User: The target is the Pseudomonas LasR-specific antiactivator QslA domain-containing protein.

Target sequence: MTRNHHHPGGAVPADGYLGEIPPADRQPGLALLWPAPVQPALDSGVREAERWLRAAPQGYLWTLFVYARQEQSSDLLRTAFEVGFLTRLQQGVGQMPLDGLAYRF

Starting minibinder: MSKKAKKIKEEFKEKIKELVKEKKDPISKEDLEILLSIYEPVLMGIIGLGKNPSPYFKVIPIN

The predicted pose of the binder on its target:
């Protein structure tokens, strides 16, 4: 019972894949449980939202969202992308809800 | 809780619209509303409003 989550020989429970969105813009991060591994899709959503938040002098919000979302191969991965993207946008506007929810600093 | 969620949603919408204007983003009103409508299930999952707000994920407590 000494091994942890990156031991590939162990079964992961069906409700038990951690997906994380790190803190950004002085706002807390978020931890979520998913039915399958989704971290790359979460990270892709975060990255595309960061590209838009940093864009100057012009942003292309819909183009970034649509093209990257279309690359996701399933409804689950698409949802994870959306969660990453939209959570990162909310961090950027300084409005992450802190009350009564899981978060990371 | 539904009043809190409405306020958070409206503030998010307002601030995103301001950034869209600041960045001279060509997104249409229709497309922006579609993007913002996707946010509501994410918000409900984050703040725990309603039962089973997403079939795909749960927010977990972290301290």
């Amino acid at each position: 019972m000494t091994r942890n989550h990156h031991h590939p020989g162990g079964a992961v429970p069906a409700d038990g894949y951690l997906g994380e969105i790190p803190p950004a813009d002085r706002q807390p991060g978020l931890a979520l449980l998913w039915p399958a591994p989704v971290q790359p899709a979460l990270d892709s959503g975060v990255r595309e939202a960061e590209r838009w938040l940093r864009a100057a002098p012009q942003g292309y919000l819909w183009t970034l969202f649509v093209y990257a979302r279309q690359e996701q191969s399933s409804d689950l991965l698409r949802t994870a992308f959306e969660v990453g993207f939209l959570t990162r946008l909310q961090q950027g506007v300084g409005q992450m809800p802190l009350d009564g929810l899981a978060y990371r600093f | 809780m539904s009043k809190k969620a409405k306020k958070i949603k409206e503030e998010f919408k307002e601030k995103i619209k301001e950034l869209v204007k600041e960045k001279k983003d060509p997104i249409s009103k229709e497309d922006l509303e579609i993007l913002l409508s996707i946010y509501e299930p994410v918000l409900m999952g984050i703040i725990g409003l309603g039962k089973n707000p997403s079939p795909y994920f749960k927010v977990i407590p972290i301290n």

Model: All structures and outcomes here are computed predictions, not laboratory measurements.

User: What do the binder edits F12I and D31T do in the first trial?

Model: They are predicted to destabilize the complex strongly. In the parent sequence, Phe12 in helix 1 rests against target Leu89, Gln90 and Val93, and Asp31 in helix 2 against target Trp62. The variant has no reliable pose. Isoleucine may cover less surface than the ring, but either edit could be responsible.

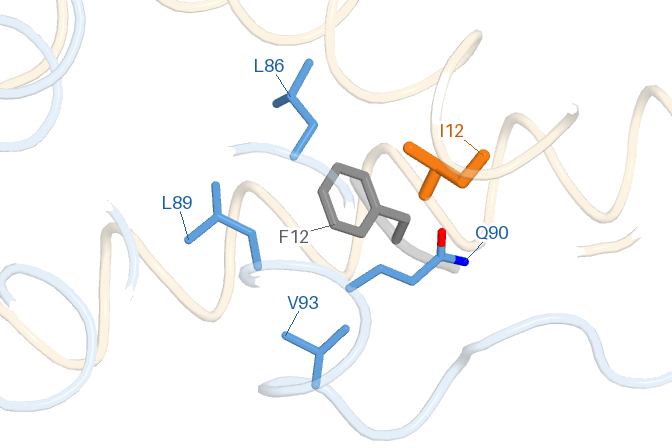
F12I on the parent pose near target Leu89, Gln90 and Val93, with the old side chain gray, the new one orange and target residues blue. The close-ups each come from a single predicted structure, whose polar contacts are dashed; some don't hold up in repeat predictions, and the text doesn't count them.

User: What about I16M with V42H?

Model: This pair is predicted to stabilize the complex and becomes the parent sequence. Met16 keeps isoleucine's contact with target Leu89 and also reaches Trp52. In helix 2, Val42 touches target Val83 and Leu86, whereas His42 meets Thr79, Glu82 and Val83 and hydrogen-bonds to Glu82. Pairing with that acid plausibly helps, although binder Lys4 loses its salt bridge to target Asp99.

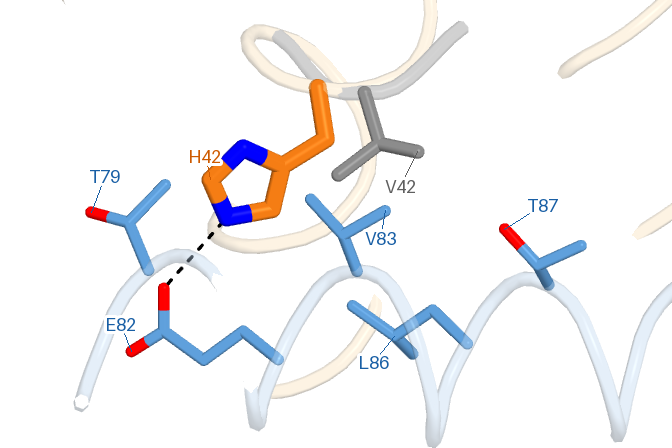
V42H beside target Thr79, Glu82, Val83 and Leu86.

User: And K15E with V59N?

Model: A large destabilization is predicted, with no trustworthy pose. Binder Lys15 normally lies against target Val93, and Val59, in the tail, against target Leu32. Reversing a charge or making a greasy contact polar could each be costly.

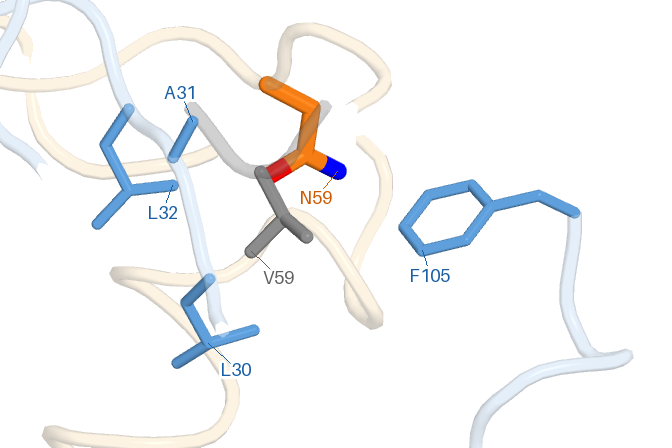
V59N on the parent pose, near target Leu30, Ala31 and Leu32.

User: How do E11S and P41R fare?

Model: They are predicted to stabilize the complex, and both carry forward. Neither original residue has a steady target contact. Ser11 only grazes target Gln95, and Arg41 target Glu82. Elsewhere, binder Asp31 gains a hydrogen bond to target Trp62, and binder Ile38 and Leu43 reach target Leu86. Replacing proline may let helix 2 settle better, though neither edit is isolated.

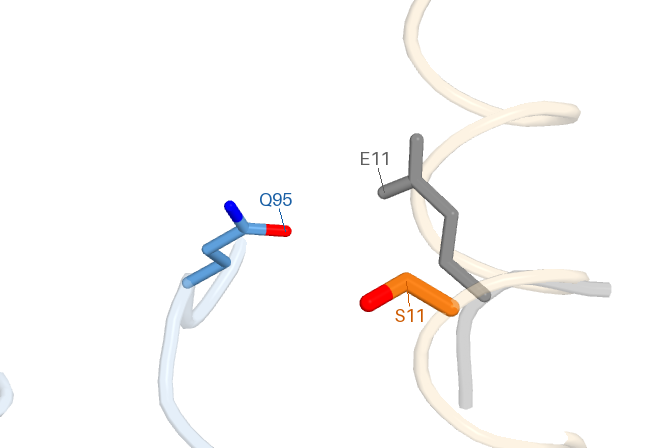
E11S next to target Gln95.

User: What happens with M16I and D25E?

Model: The prediction is a less stable complex. Ile16 keeps target Leu89 but gives up Trp52. Asp25, in the loop between the binder's helices, hydrogen-bonds to target Trp52 and the backbone of Tyr60 and Leu61. Glu25 loses the Tyr60 bond, and neighboring binder Lys23 and Lys24 lose backbone bonds too, suggesting that the longer acid fits this loop poorly.

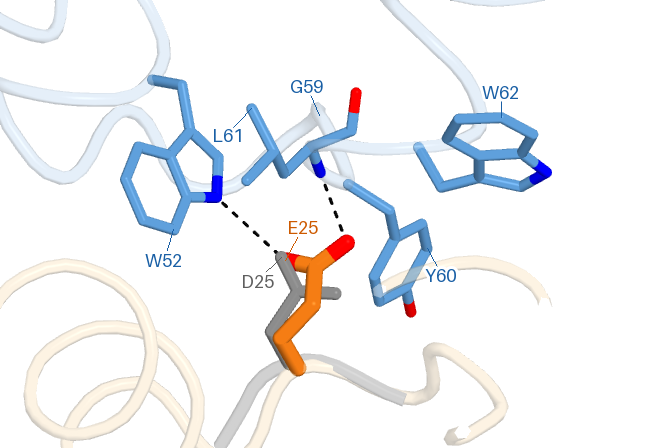
D25E among target Trp52, Gly59, Tyr60 and Leu61.

User: What about L35A and Y56M?

Model: Together they are predicted to destabilize the complex greatly. Leu35 in helix 2 nestles against target Leu61, Phe65 and Leu86, while alanine scarcely reaches Leu86. Tyr56 in the tail lies against target Trp34, Asp75, Leu76 and Thr79, while methionine finds no steady partner. Both losses of packing may contribute.

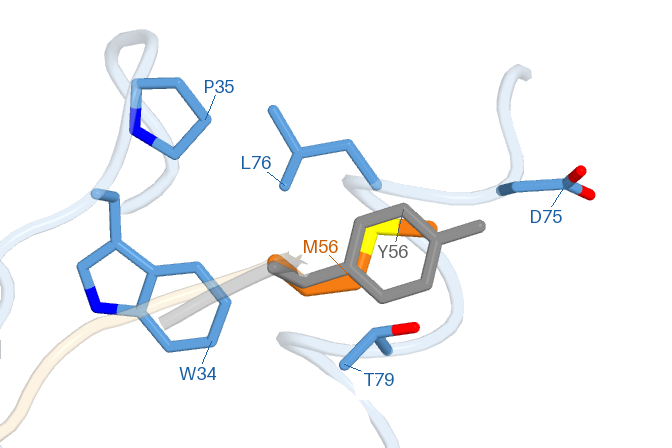
Y56M near target Trp34, Asp75, Leu76 and Thr79.

User: And K23E with I38V?

Model: The complex is predicted to be far less stable, and no dependable pose emerges. Binder Lys23, at the end of helix 1, hydrogen-bonds to the backbone of target Trp52, Leu53 and Ala55. Glutamate cannot donate such bonds to carbonyls. Valine also shortens binder Ile38, which contacts target Phe65, Glu82 and Leu86.

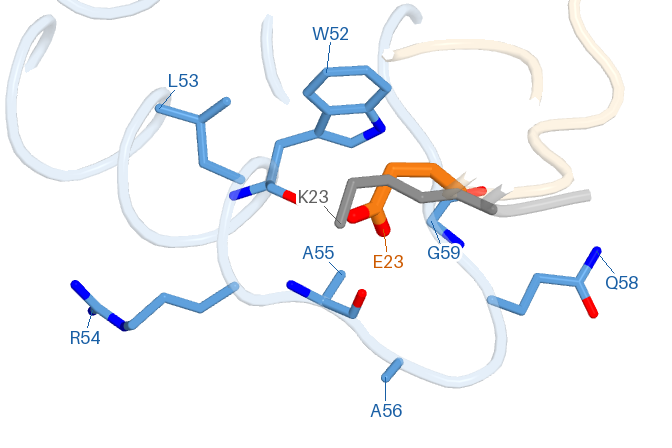
K23E on the parent pose, beside target Trp52, Leu53 and Ala55.

User: What do K15F and M16D do?

Model: They are predicted to destabilize the complex severely, leaving its pose uncertain. Binder Lys15 contacts target Val93, and Met16 contacts target Trp52 and Leu89. Burying aspartate against those hydrophobic residues is probably costly, though the new phenylalanine may also contribute.

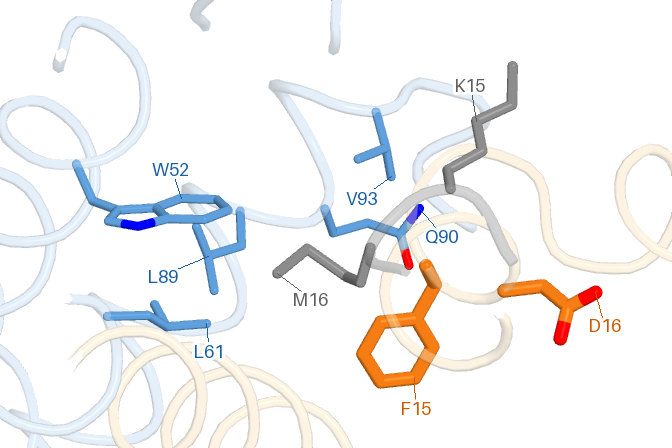
M16D and K15F on the parent pose, near target Trp52, Leu89 and Val93.

User: How about V20A and I34V?

Model: Predicted stability is essentially unchanged, so the parent sequence stays. Ala20 in helix 1 only brushes target Trp52, where valine packs, and Val34 in helix 2 keeps isoleucine's contact with target Trp62. Modest trimming seems tolerated at both sites.

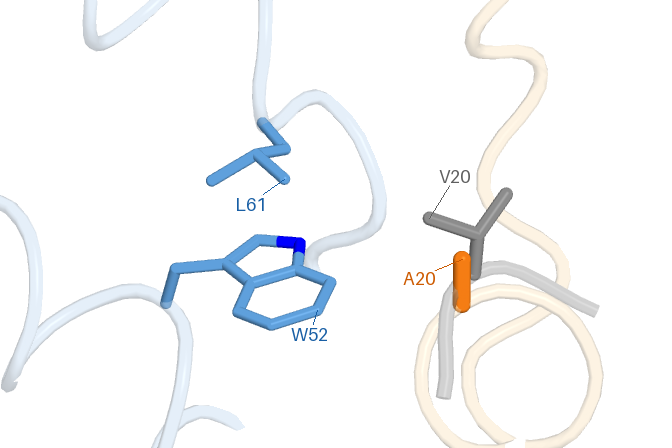
V20A beside target Trp52 and Leu61.

User: And I34W with I47V?

Model: These are predicted to destabilize the complex sharply. Binder Trp34 still contacts target Trp62, but Val47 loses isoleucine's contact with target Pro97 and only skims Thr79. The pose shifts, and binder Lys23 and Lys24 lose backbone bonds to the target. Added bulk or lost packing could drive that movement.

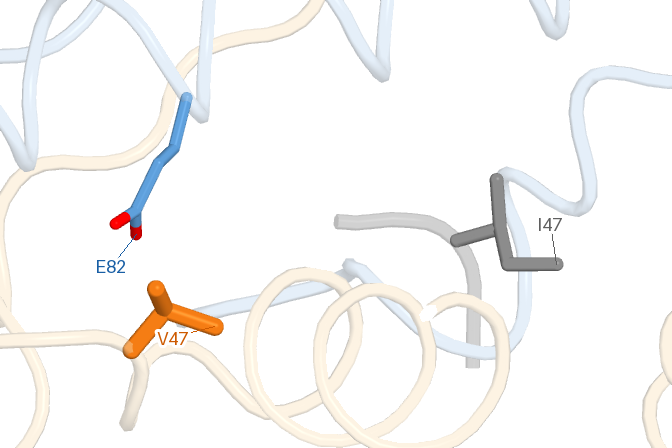
I47V near target Glu82, with the old binder laid onto the new pose.

User: What about I34Q and I38L?

Model: A much less stable complex is predicted. Binder Gln34 still touches target Trp62, though with a polar side chain. Leu38 keeps target Phe65 but loses isoleucine's contacts with Glu82 and Leu86, so branching may matter here as well as hydrophobicity.

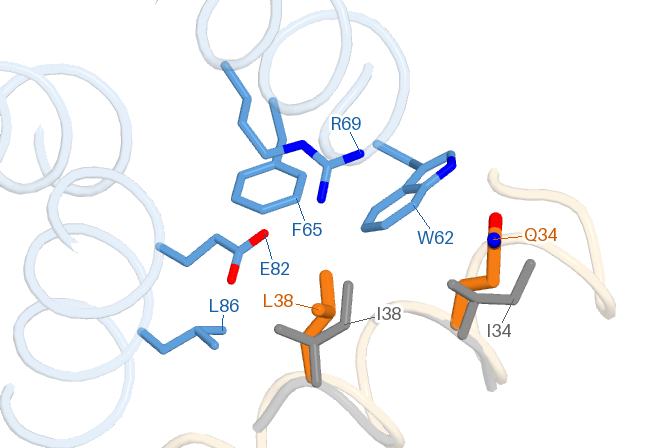
I38L and I34Q near target Trp62, Phe65, Glu82 and Leu86.

User: How do L19I and K23L fare?

Model: They are predicted to destabilize the complex heavily, with no reliable pose. Binder Leu19 and Lys23 both lean on target Trp52. Leucine at 23 has no amine to bond with the target backbone, a plausible cause, although reshaping position 19 could matter too.

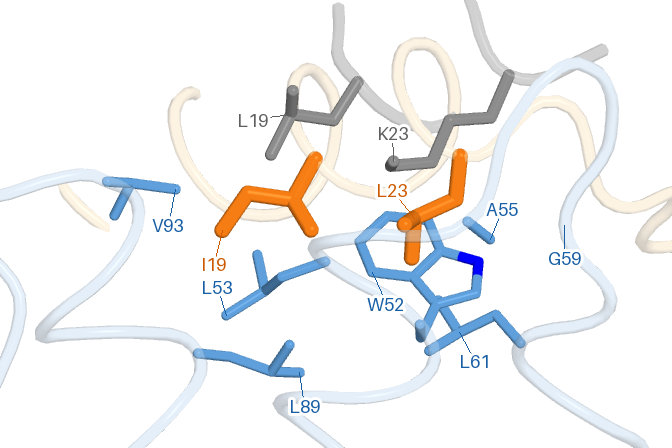
K23L and L19I on the parent pose, near target Trp52, Leu53 and Ala55.

User: And V20T with K23V?

Model: The prediction is strong destabilization. Binder Thr20 makes only glancing contact with target Trp52. Val23 sits against target Pro57 and Gln58, without lysine's hydrogen bonds, and binder Asp25 loses its bond to target Trp52. Since alanine seems tolerated at 20, losing lysine is the likelier cause.

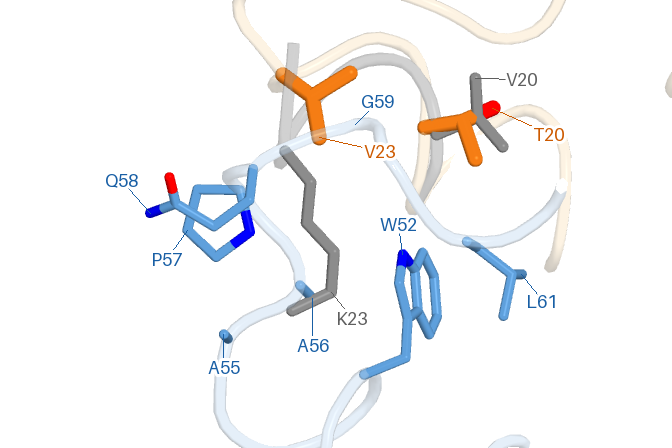
K23V and V20T near target Trp52, Pro57 and Gln58.

User: What happens with M16I and K58D?

Model: This pair is predicted to stabilize the complex and becomes the parent sequence. Ile16 keeps target Leu89 but drops Trp52, and Asp58 in the tail loses lysine's backbone bond to target Leu33. Those losses don't explain the gain, though binder Arg41 now forms a salt bridge with target Glu82. M16I also appears in the earlier D25E trial, which points toward D25E as the liability there.

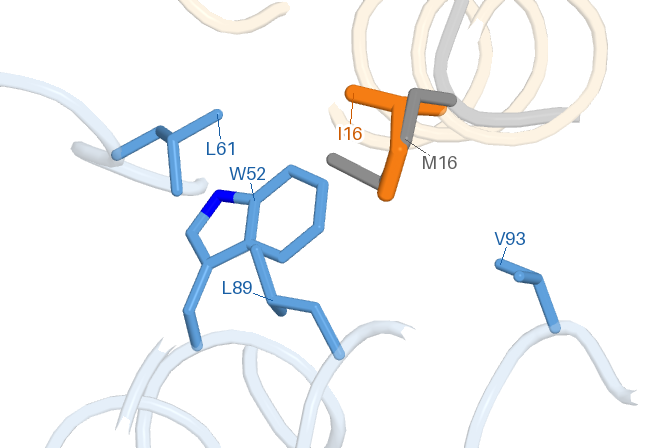
M16I near target Trp52, Leu61 and Leu89.

User: What about D25F and D31N?

Model: They are predicted to destabilize the complex substantially. Binder Phe25 touches target Gly59 and Tyr60 but cannot make aspartate's hydrogen bonds, and Asn31 stays against target Trp62 without its bond. Binder Lys23 and Lys24 lose backbone bonds too. New tail contacts apparently cannot make up for this polar network.

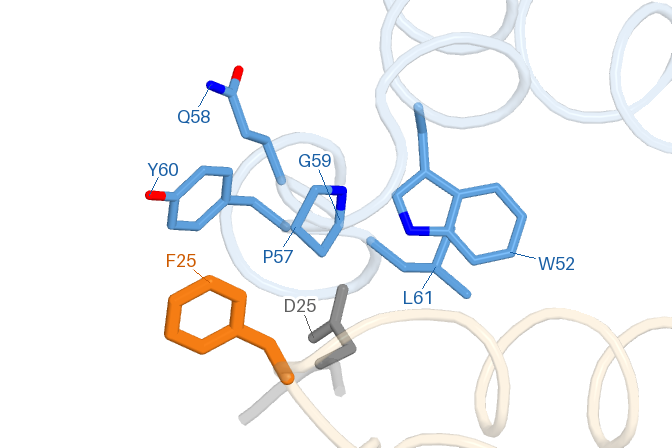
D25F beside target Trp52, Gly59, Tyr60 and Leu61.

User: And S11Q with K23V?

Model: Predicted stability falls steeply, and the pose is unresolved. In the parent sequence, Ser11 now hydrogen-bonds to target Gln95, which glutamine might disturb. Valine again removes binder Lys23's amine, and every variant lacking that lysine fares far worse, though always alongside another edit.

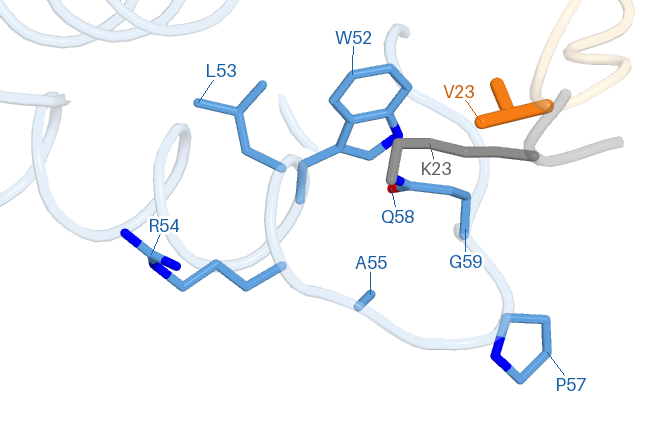
K23V on the parent pose, near target Trp52, Leu53 and Ala55.

User: What do V20W and P61M do?

Model: They are predicted to destabilize the complex. Despite its size, binder Trp20 hardly touches target Trp52, where valine packs. Met61 in the tail gains a backbone bond to target Ala31, where proline has no steady contact. However, the pose shifts and binder Ile38 loses target Leu86, perhaps outweighing that gain.

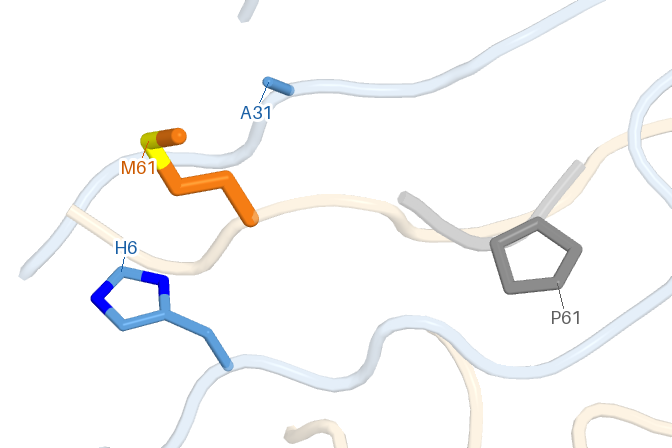
P61M near target His6 and Ala31, with the old binder laid onto the new pose.

User: Which design is best overall, and what does this target want?

Model: The best carries E11S, P41R, V42H and K58D, with position 16 back to isoleucine. It is predicted to form a far more stable complex than the start, with a confidently modelled interface.

Final sequence: MSKKAKKIKESFKEKIKELVKEKKDPISKEDLEILLSIYERHLMGIIGLGKNPSPYFDVIPIN

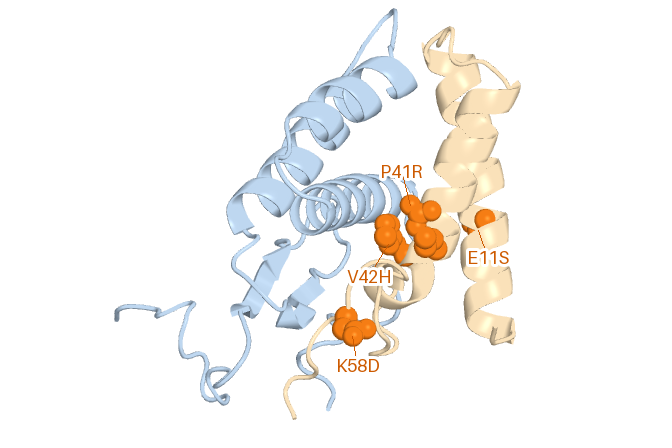
The final complex, with the target pale blue, the binder pale orange and side chains that differ from the start as orange spheres.

The predictions favor a hydrophobic core with precise polar anchors, although paired edits leave individual contributions uncertain. On the binder, Lys23 supplies an amine for the backbone around target Trp52, and Asp25 a short acid for target Trp52, Tyr60 and Leu61. Phe12, Leu19 and isoleucine or methionine at 16 cover target Trp52, Leu89 and Val93. Leu35 and Ile38 fill the patch around target Phe65 and Leu86, and Ile47 meets target Pro97. Arg41 and His42 complement target Glu82, while Asp31 bonds to target Trp62.

Binder positions 20 and 34 appear to accept smaller hydrophobic residues. The predictions argue against tryptophan at either, replacing Lys23 or Asp25, burying an acid at 16, shrinking the core side chains, or trading these anchors for extra tail contacts.